# Side-chain variants of a minibinder against a Caldicellulosiruptor DUF4364 family protein

Target, a DUF4364 family protein from Caldicellulosiruptor: MADEFNEIHTLAQNKLIILFFLSKINIPIPIQQLDEFVLSTKYMNFFEYQQYLKELEAQKLIHKYDDEIRTYIEISQTGRDVLNILLDLLPKATVEEVEEYIKKNYRRIKLNTEIYSDYKILSPTEYIVICSLREGNSVLFEIKVNVPHVEIAKRICKNWSKNAETVYRLLFENLARNHEEPEKDQ

Starting minibinder, 69 residues: SVDEDAAELVESLFSVVFLILRNPNASEEVKKYYMKEVVAVFLNATPETYAEAADEIKELAREFLEKNN

The site was largely helical and drew on three stretches of the target: Glu7 to Leu19, Glu55 to Leu61, and Thr78 to Leu89. Binder helix 1 lay across all three, while helix 2, the following loop and helix 3 added contacts along one side.

All structures were computed, and each effect came from comparing predicted interfaces, with nothing measured. Each step introduced one or two swaps into the best binder so far, termed the reference, and was judged against it.

## The rim of the interface

Step 1 combined p.Asp3Glu and p.Leu43Lys. Binder Asp3 had sat near the like-charged target Glu7, and Leu43 in helix 2 had only grazed target His9 and Leu89. The verdict on the pair was improved predicted binding, and the variant became the reference. Lys43 formed a salt bridge with target Asp88 and rested against Leu89, whereas binder Glu3 held no steady contact. Binder Phe18 lost its packing with target Leu61. The new charge pair was a plausible source of the gain, but neither swap was tested alone.

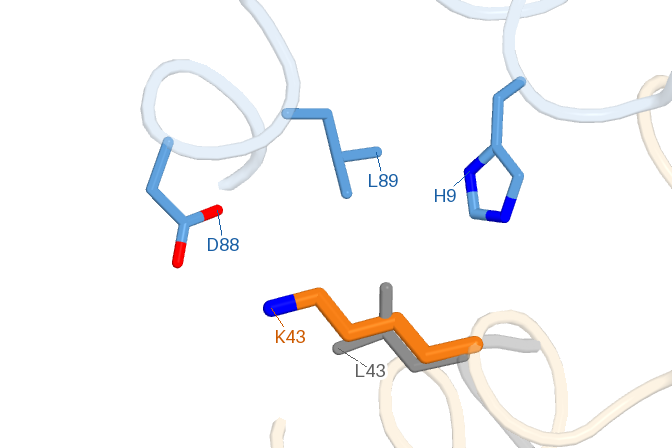
The p.Leu43Lys swap, with the old side chain in gray, the new one in orange, and target His9, Asp88 and Leu89 in blue. Dashes in these pictures mark polar contacts in a single prediction; the text goes by what most predictions agree on, which may be fewer bonds.

## Helix 1 and the loop after helix 2

Step 2 introduced p.Phe14Ile in the middle of helix 1, where the phenylalanine had nestled among target Ala12, Lys15, Leu16, Val82 and Leu86. The swap made predicted binding much weaker. The binder could no longer be placed on the target with confidence. Isoleucine, although hydrophobic, is shorter and branches near the backbone, so it probably could not span the two target helices as the ring had.

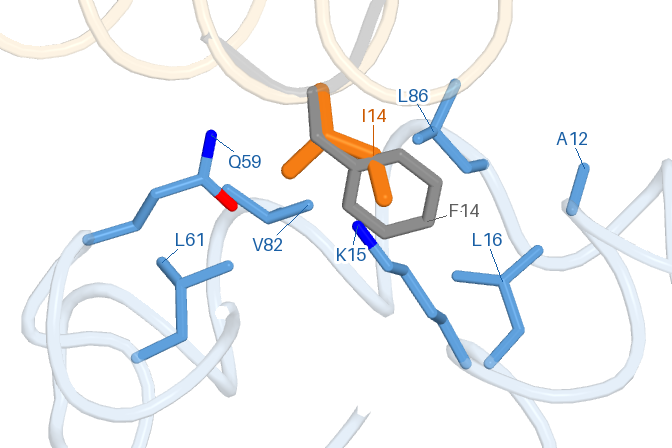
The p.Phe14Ile swap among target Ala12, Lys15, Leu16, Val82 and Leu86.

Step 3, p.Phe14Gln, replaced the same ring in the same mostly nonpolar pocket. The swap was predicted to weaken binding greatly, and again no reliable arrangement of the complex emerged. An amide is costly to bury without hydrogen-bond partners, which likely compounded the loss of the aromatic surface.

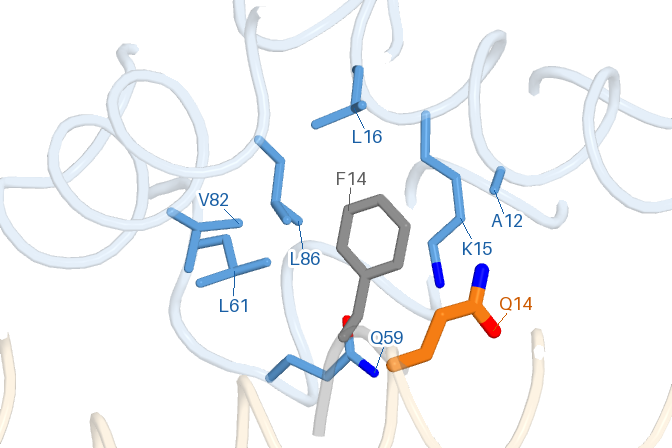
The p.Phe14Gln swap among target Ala12, Lys15, Leu16, Val82 and Leu86.

Step 4 placed p.Val10Phe one helical turn earlier, where valine had fitted against target Ile8, Leu11 and Ala12. Relative to the reference, the swap seemed to strongly disfavor complex formation in the prediction. The binder's position became uncertain, leaving no contacts to interpret. The two helices presumably approached too closely here to admit a phenyl ring.

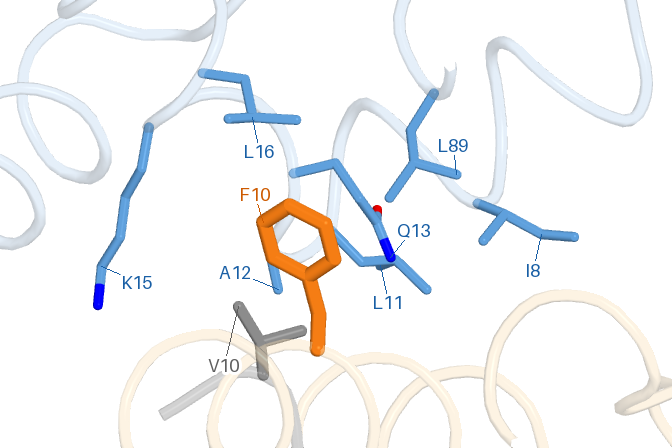
The p.Val10Phe swap beside target Ile8, Leu11, Ala12 and Lys15.

Step 5 tested p.Ala45Tyr in the loop after helix 2, where alanine had made only glancing contact with target Ile8. When the swap was introduced into the reference, modelled binding was weakened. Yet the tyrosine lay against target Phe5, Ile8 and His9 and formed a hydrogen bond with that histidine. These added contacts did not explain the decline.

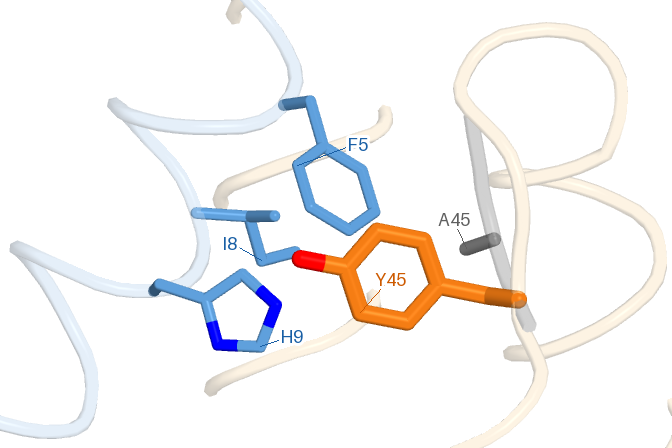
The p.Ala45Tyr swap beside target Phe5, Ile8 and His9.

Step 6, p.Phe14Leu, returned to the ring held between target Ala12, Lys15 and Leu16 on one side and Val82 and Leu86 on the other. The verdict was sharply reduced predicted binding. No dependable bound structure was obtained. Because leucine branches farther from the backbone than isoleucine, the shared problem appeared to be the missing reach and flat face of the ring.

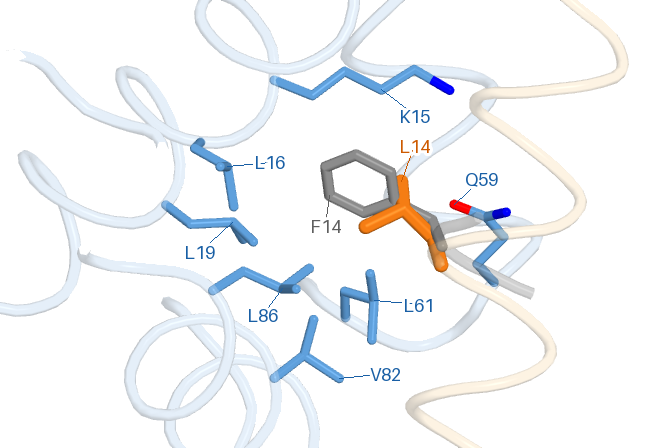
The p.Phe14Leu swap among target Lys15, Leu16, Leu19, Val82 and Leu86.

Step 7 put p.Phe14Trp into the same pocket. The swap made computed binding weaker, though less so than the earlier replacements at this position. Tryptophan kept target Lys15, Leu16 and Val82 and reached Leu19 and Leu61, but gave up Ala12 and Leu86. Binder Leu13 also lost contact with target Leu86, and binder Ser15 lost its hydrogen bond to target Gln59. An aromatic side chain seemed to suit the pocket, but the larger indole probably displaced its neighbors.

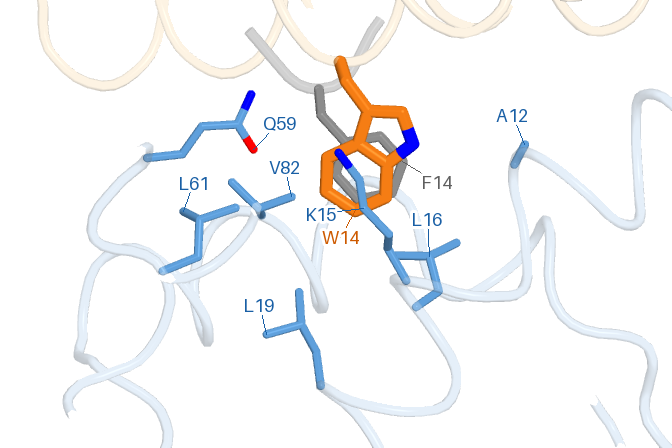
The p.Phe14Trp swap among target Lys15, Leu16, Leu19, Leu61 and Val82.

Step 8 introduced p.Ala6Phe near the start of helix 1, where alanine had just brushed target Ile8 and Leu11. The swap was predicted to weaken binding severely. The complex could not be modelled with confidence. Light contact evidently need not mean spare room, and a bulky, rigid ring may have crowded the facing target helix.

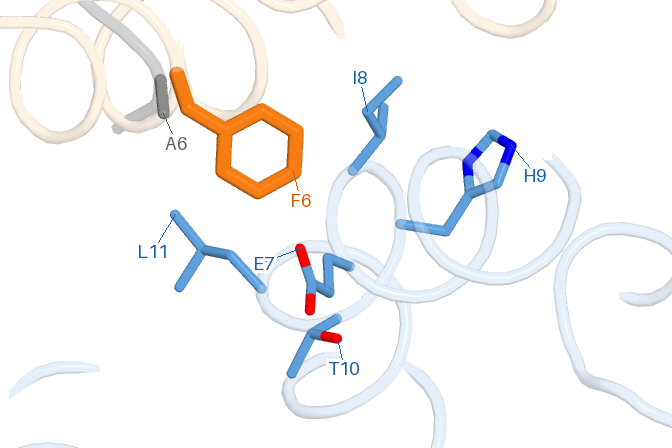
The p.Ala6Phe swap beside target Glu7, Ile8 and Leu11.

## The middle of helix 1 and the helix 2 flank

Step 9 reversed a charge with p.Glu11Arg. The glutamate had formed a salt bridge with target Lys15 and a hydrogen bond with Gln59, while lying close to the like-charged Glu55. Relative to the reference, the swap was predicted to strongly favor complex formation, and it was carried forward. Arg11 lay along target Glu55 and formed a salt bridge with it. Turning that repulsion into attraction probably outweighed the loss of both earlier polar contacts.

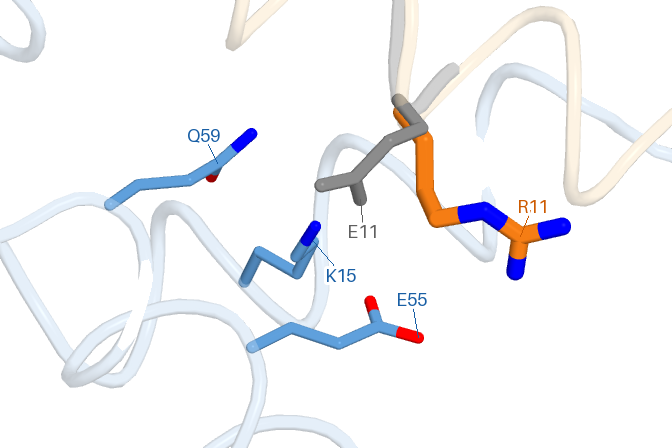
The p.Glu11Arg swap beside target Lys15, Glu55 and Gln59.

Step 10 repeated p.Phe14Leu in the new reference, where the ring still met target Ala12, Lys15, Leu16, Val82 and Leu86. When the swap was introduced here, predicted binding was again greatly weakened. This time the contacts could be read: Leu14 leaned only on target Leu61, while binder Val10 gained contact with target Lys15. The loss of the ring's original partners supported the inference that leucine could not fill the pocket.

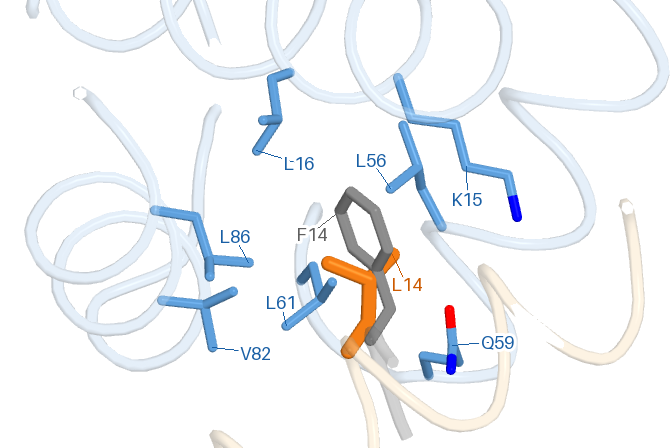
The p.Phe14Leu swap among target Lys15, Leu16, Leu61, Val82 and Leu86.

Step 11 paired p.Phe18Asn with p.Phe42Gly. Phe18 in binder helix 1 had rested on target Leu61 and Thr78, and Phe42 in helix 2 had covered target Ile8, Ala12 and Leu89. The verdict on the pair was greatly reduced modelled binding. Asn18 scarcely reached target Thr78 and Val82, and Gly42 kept only a trace of contact with target Ile8.

Elsewhere, binder Val10 gained target Lys15, the binder Lys43 backbone hydrogen-bonded to target His9, and binder Tyr50 bonded to the backbone of target Ile8. Binder Ser15 lost its bond to target Gln59. Glycine could have both uncovered a hydrophobic patch and loosened helix 2, but this step could not apportion the loss between the swaps.

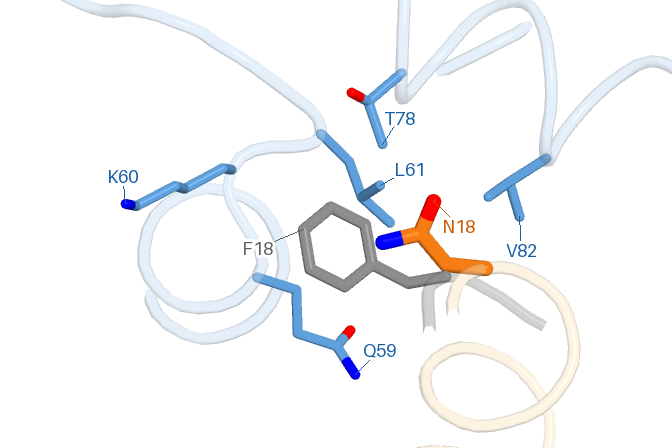
The p.Phe18Asn swap beside target Leu61, Thr78 and Val82.

Step 12 applied p.Phe18Ala alone, removing the ring that had lain on target Leu61 and Thr78. The swap made predicted binding stronger and joined the reference. Ala18 only skimmed target Leu61, Thr78 and Val82, but binder Phe14 now reached target Leu61 and binder Arg22 settled against target Thr78. Binder Lys43 lost its packing with target Leu89. A small, helix-favoring residue may have let its neighbors seat better. Since this ring was dispensable, the loss in step 11 more likely arose from Gly42, the polar Asn18, or both.

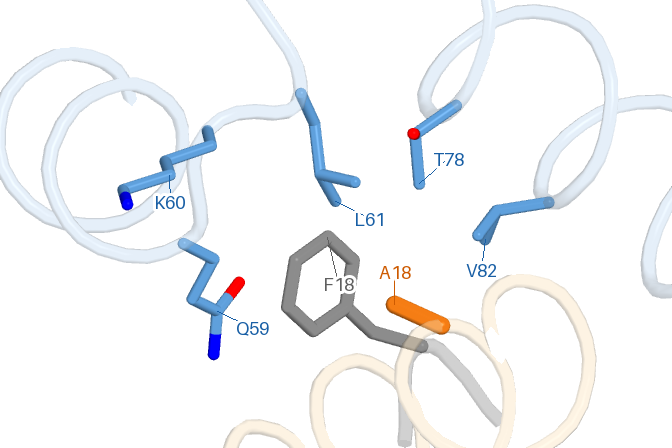
The p.Phe18Ala swap beside target Leu61, Thr78 and Val82.

Step 13 introduced p.Val10Thr at the valine that contacted target Ile8, Leu11 and Ala12. The swap had essentially no effect on computed binding and was not kept. Threonine retained target Leu11 and Ala12 but not Ile8, while binder Phe42 gained target Ala12 and binder Lys43 regained target Leu89. Threonine has nearly the shape of valine, so this result and step 4 together suggested that size mattered more here than strict hydrophobicity.

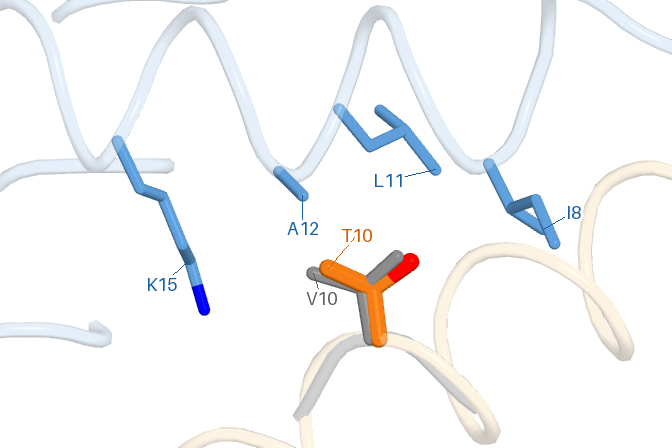
The p.Val10Thr swap beside target Ile8, Leu11, Ala12 and Lys15.

## The ends and edges of the binding face

Step 14, p.Glu3Val, replaced a glutamate that in this reference lay near the like-charged target Glu7. In the prediction, the swap seemed to leave complex formation unaffected, and the reference stood. Valine made no lasting contact with the target. Any repulsion at this end of the helix was probably weak and screened by solvent.

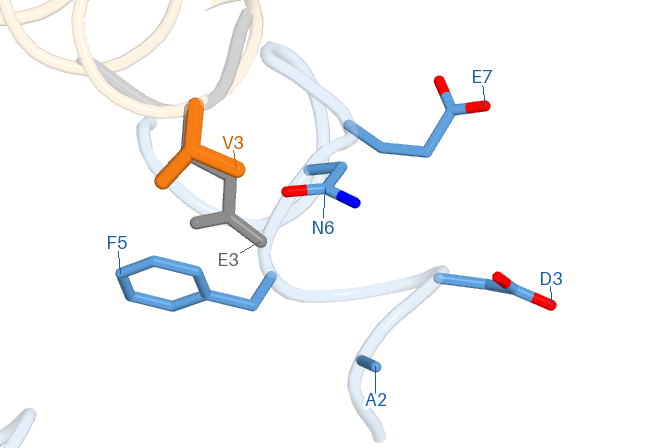
The p.Glu3Val swap near target Phe5, Asn6 and Glu7.

Step 15 combined p.Ala6Lys and p.Leu21Asp at opposite ends of helix 1. The alanine had by now rested against target Glu7, and the leucine against target Asp81, Val82 and Ile85. When both swaps were introduced into the reference, predicted binding was weakened. Lys6 formed a salt bridge with target Glu7, its flexible chain apparently finding room that phenylalanine had not. Asp21 lost target Val82 and Ile85 and pressed against the like-charged Asp81. Lost hydrophobic contact and new repulsion plausibly outweighed the salt bridge, although neither swap was isolated.

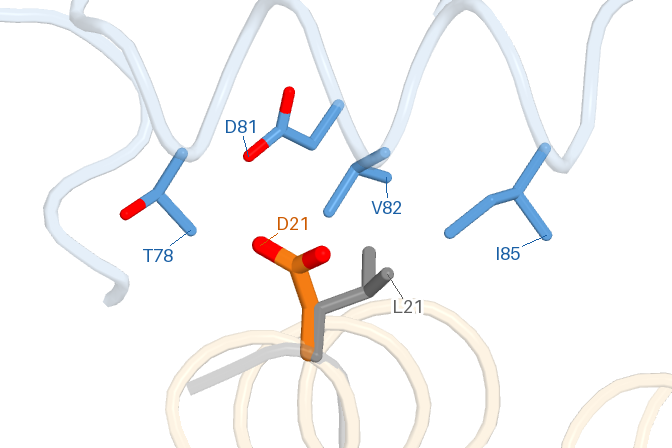
The p.Leu21Asp swap beside target Thr78, Asp81, Val82 and Ile85.

Step 16 tested p.Ser15Ala at a serine that now made only marginal contact with target Gln59. The verdict was essentially unchanged predicted binding, so the serine stayed. Alanine touched Gln59 just as lightly. The hydrogen bond seen in the starting design was already absent, so removing the hydroxyl probably cost little.

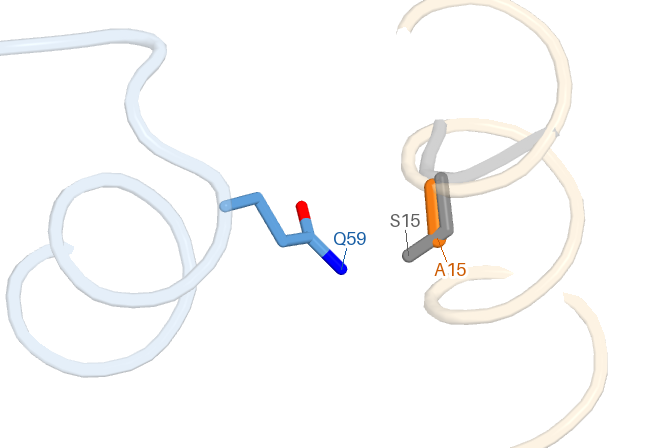
The p.Ser15Ala swap beside target Gln59.

Step 17 introduced p.Leu9Ser where leucine had leaned on target Ile8. The swap made modelled binding no different to speak of and was set aside. Serine hardly reached Ile8, but binder Ala6 gained contact with it, and binder Phe42 and Lys43 picked up target Ala12 and Leu89, respectively. These small adjustments may have offset the loss of a peripheral contact.

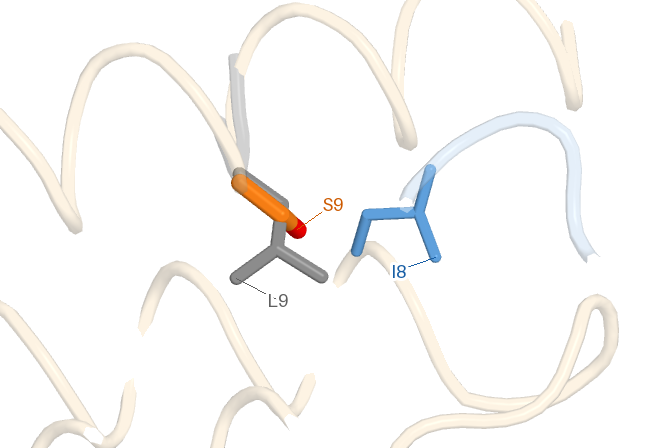
The p.Leu9Ser swap beside target Ile8.

Step 18 paired p.Arg22Leu with p.Ala45Thr. The arginine had lain against target Thr78, and the loop alanine had grazed target Ile8. Together the swaps had no appreciable effect on predicted binding, and neither was kept. Leu22 preserved the contact with Thr78, and Thr45 touched Ile8 only faintly. The contact at position 22 therefore seemed not to need a charge, although opposing effects of the two swaps could not be excluded.

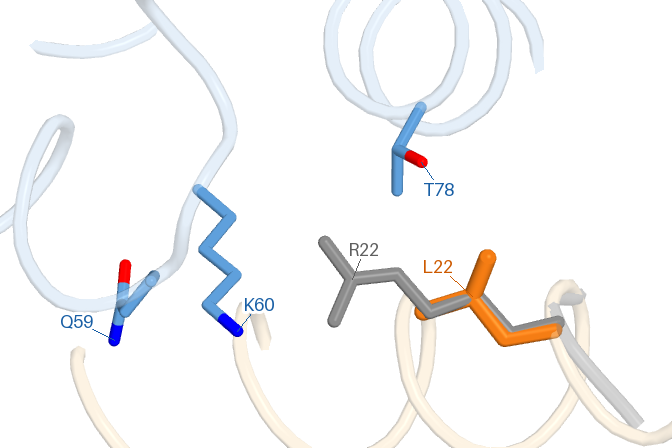
The p.Arg22Leu swap near target Gln59, Lys60 and Thr78.

## The interface as a whole

The best design overall was the reference established in step 12, carrying p.Asp3Glu, p.Glu11Arg, p.Phe18Ala and p.Leu43Lys. Its interface was modelled with confidence, and its predicted binding was far better than that of the starting design.

Final minibinder: SVEEDAAELVRSLFSVVALILRNPNASEEVKKYYMKEVVAVFKNATPETYAEAADEIKELAREFLEKNN

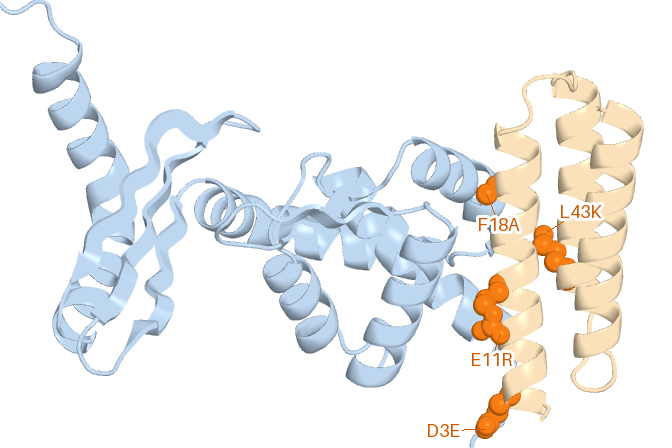
The whole final complex, with the target in pale blue, the binder in pale orange, and side chains that differ from the start as orange spheres.

The predictions favored a closely fitted hydrophobic face on helix 1, centered on binder Phe14 in the pocket formed by target Ala12, Lys15, Leu16, Leu61, Val82 and Leu86. Tryptophan was a poorer substitute there, and isoleucine, leucine and glutamine were much poorer. On either side, the binder fared best with compact residues: valine or threonine at position 10 and alanine at position 18. Binder Leu21 and Phe42 appeared worth keeping as hydrophobic contacts, although each was changed only in a pair. Binder Leu13, Val17, Met35 and Tyr50 also lined the interface but were never varied.

Around this core, the predictions favored positive charges facing target acids, most clearly binder Arg11 against target Glu55 and, less certainly, binder Lys43 against target Asp88. Binder positions 3, 9, 15 and 22 tolerated the swaps tried. The changes to avoid, by the same predictions, were replacing Phe14, placing large aromatic rings at binder positions 6, 10 or 45, and probably putting glycine at position 42 or an acid at position 21, opposite target Asp81.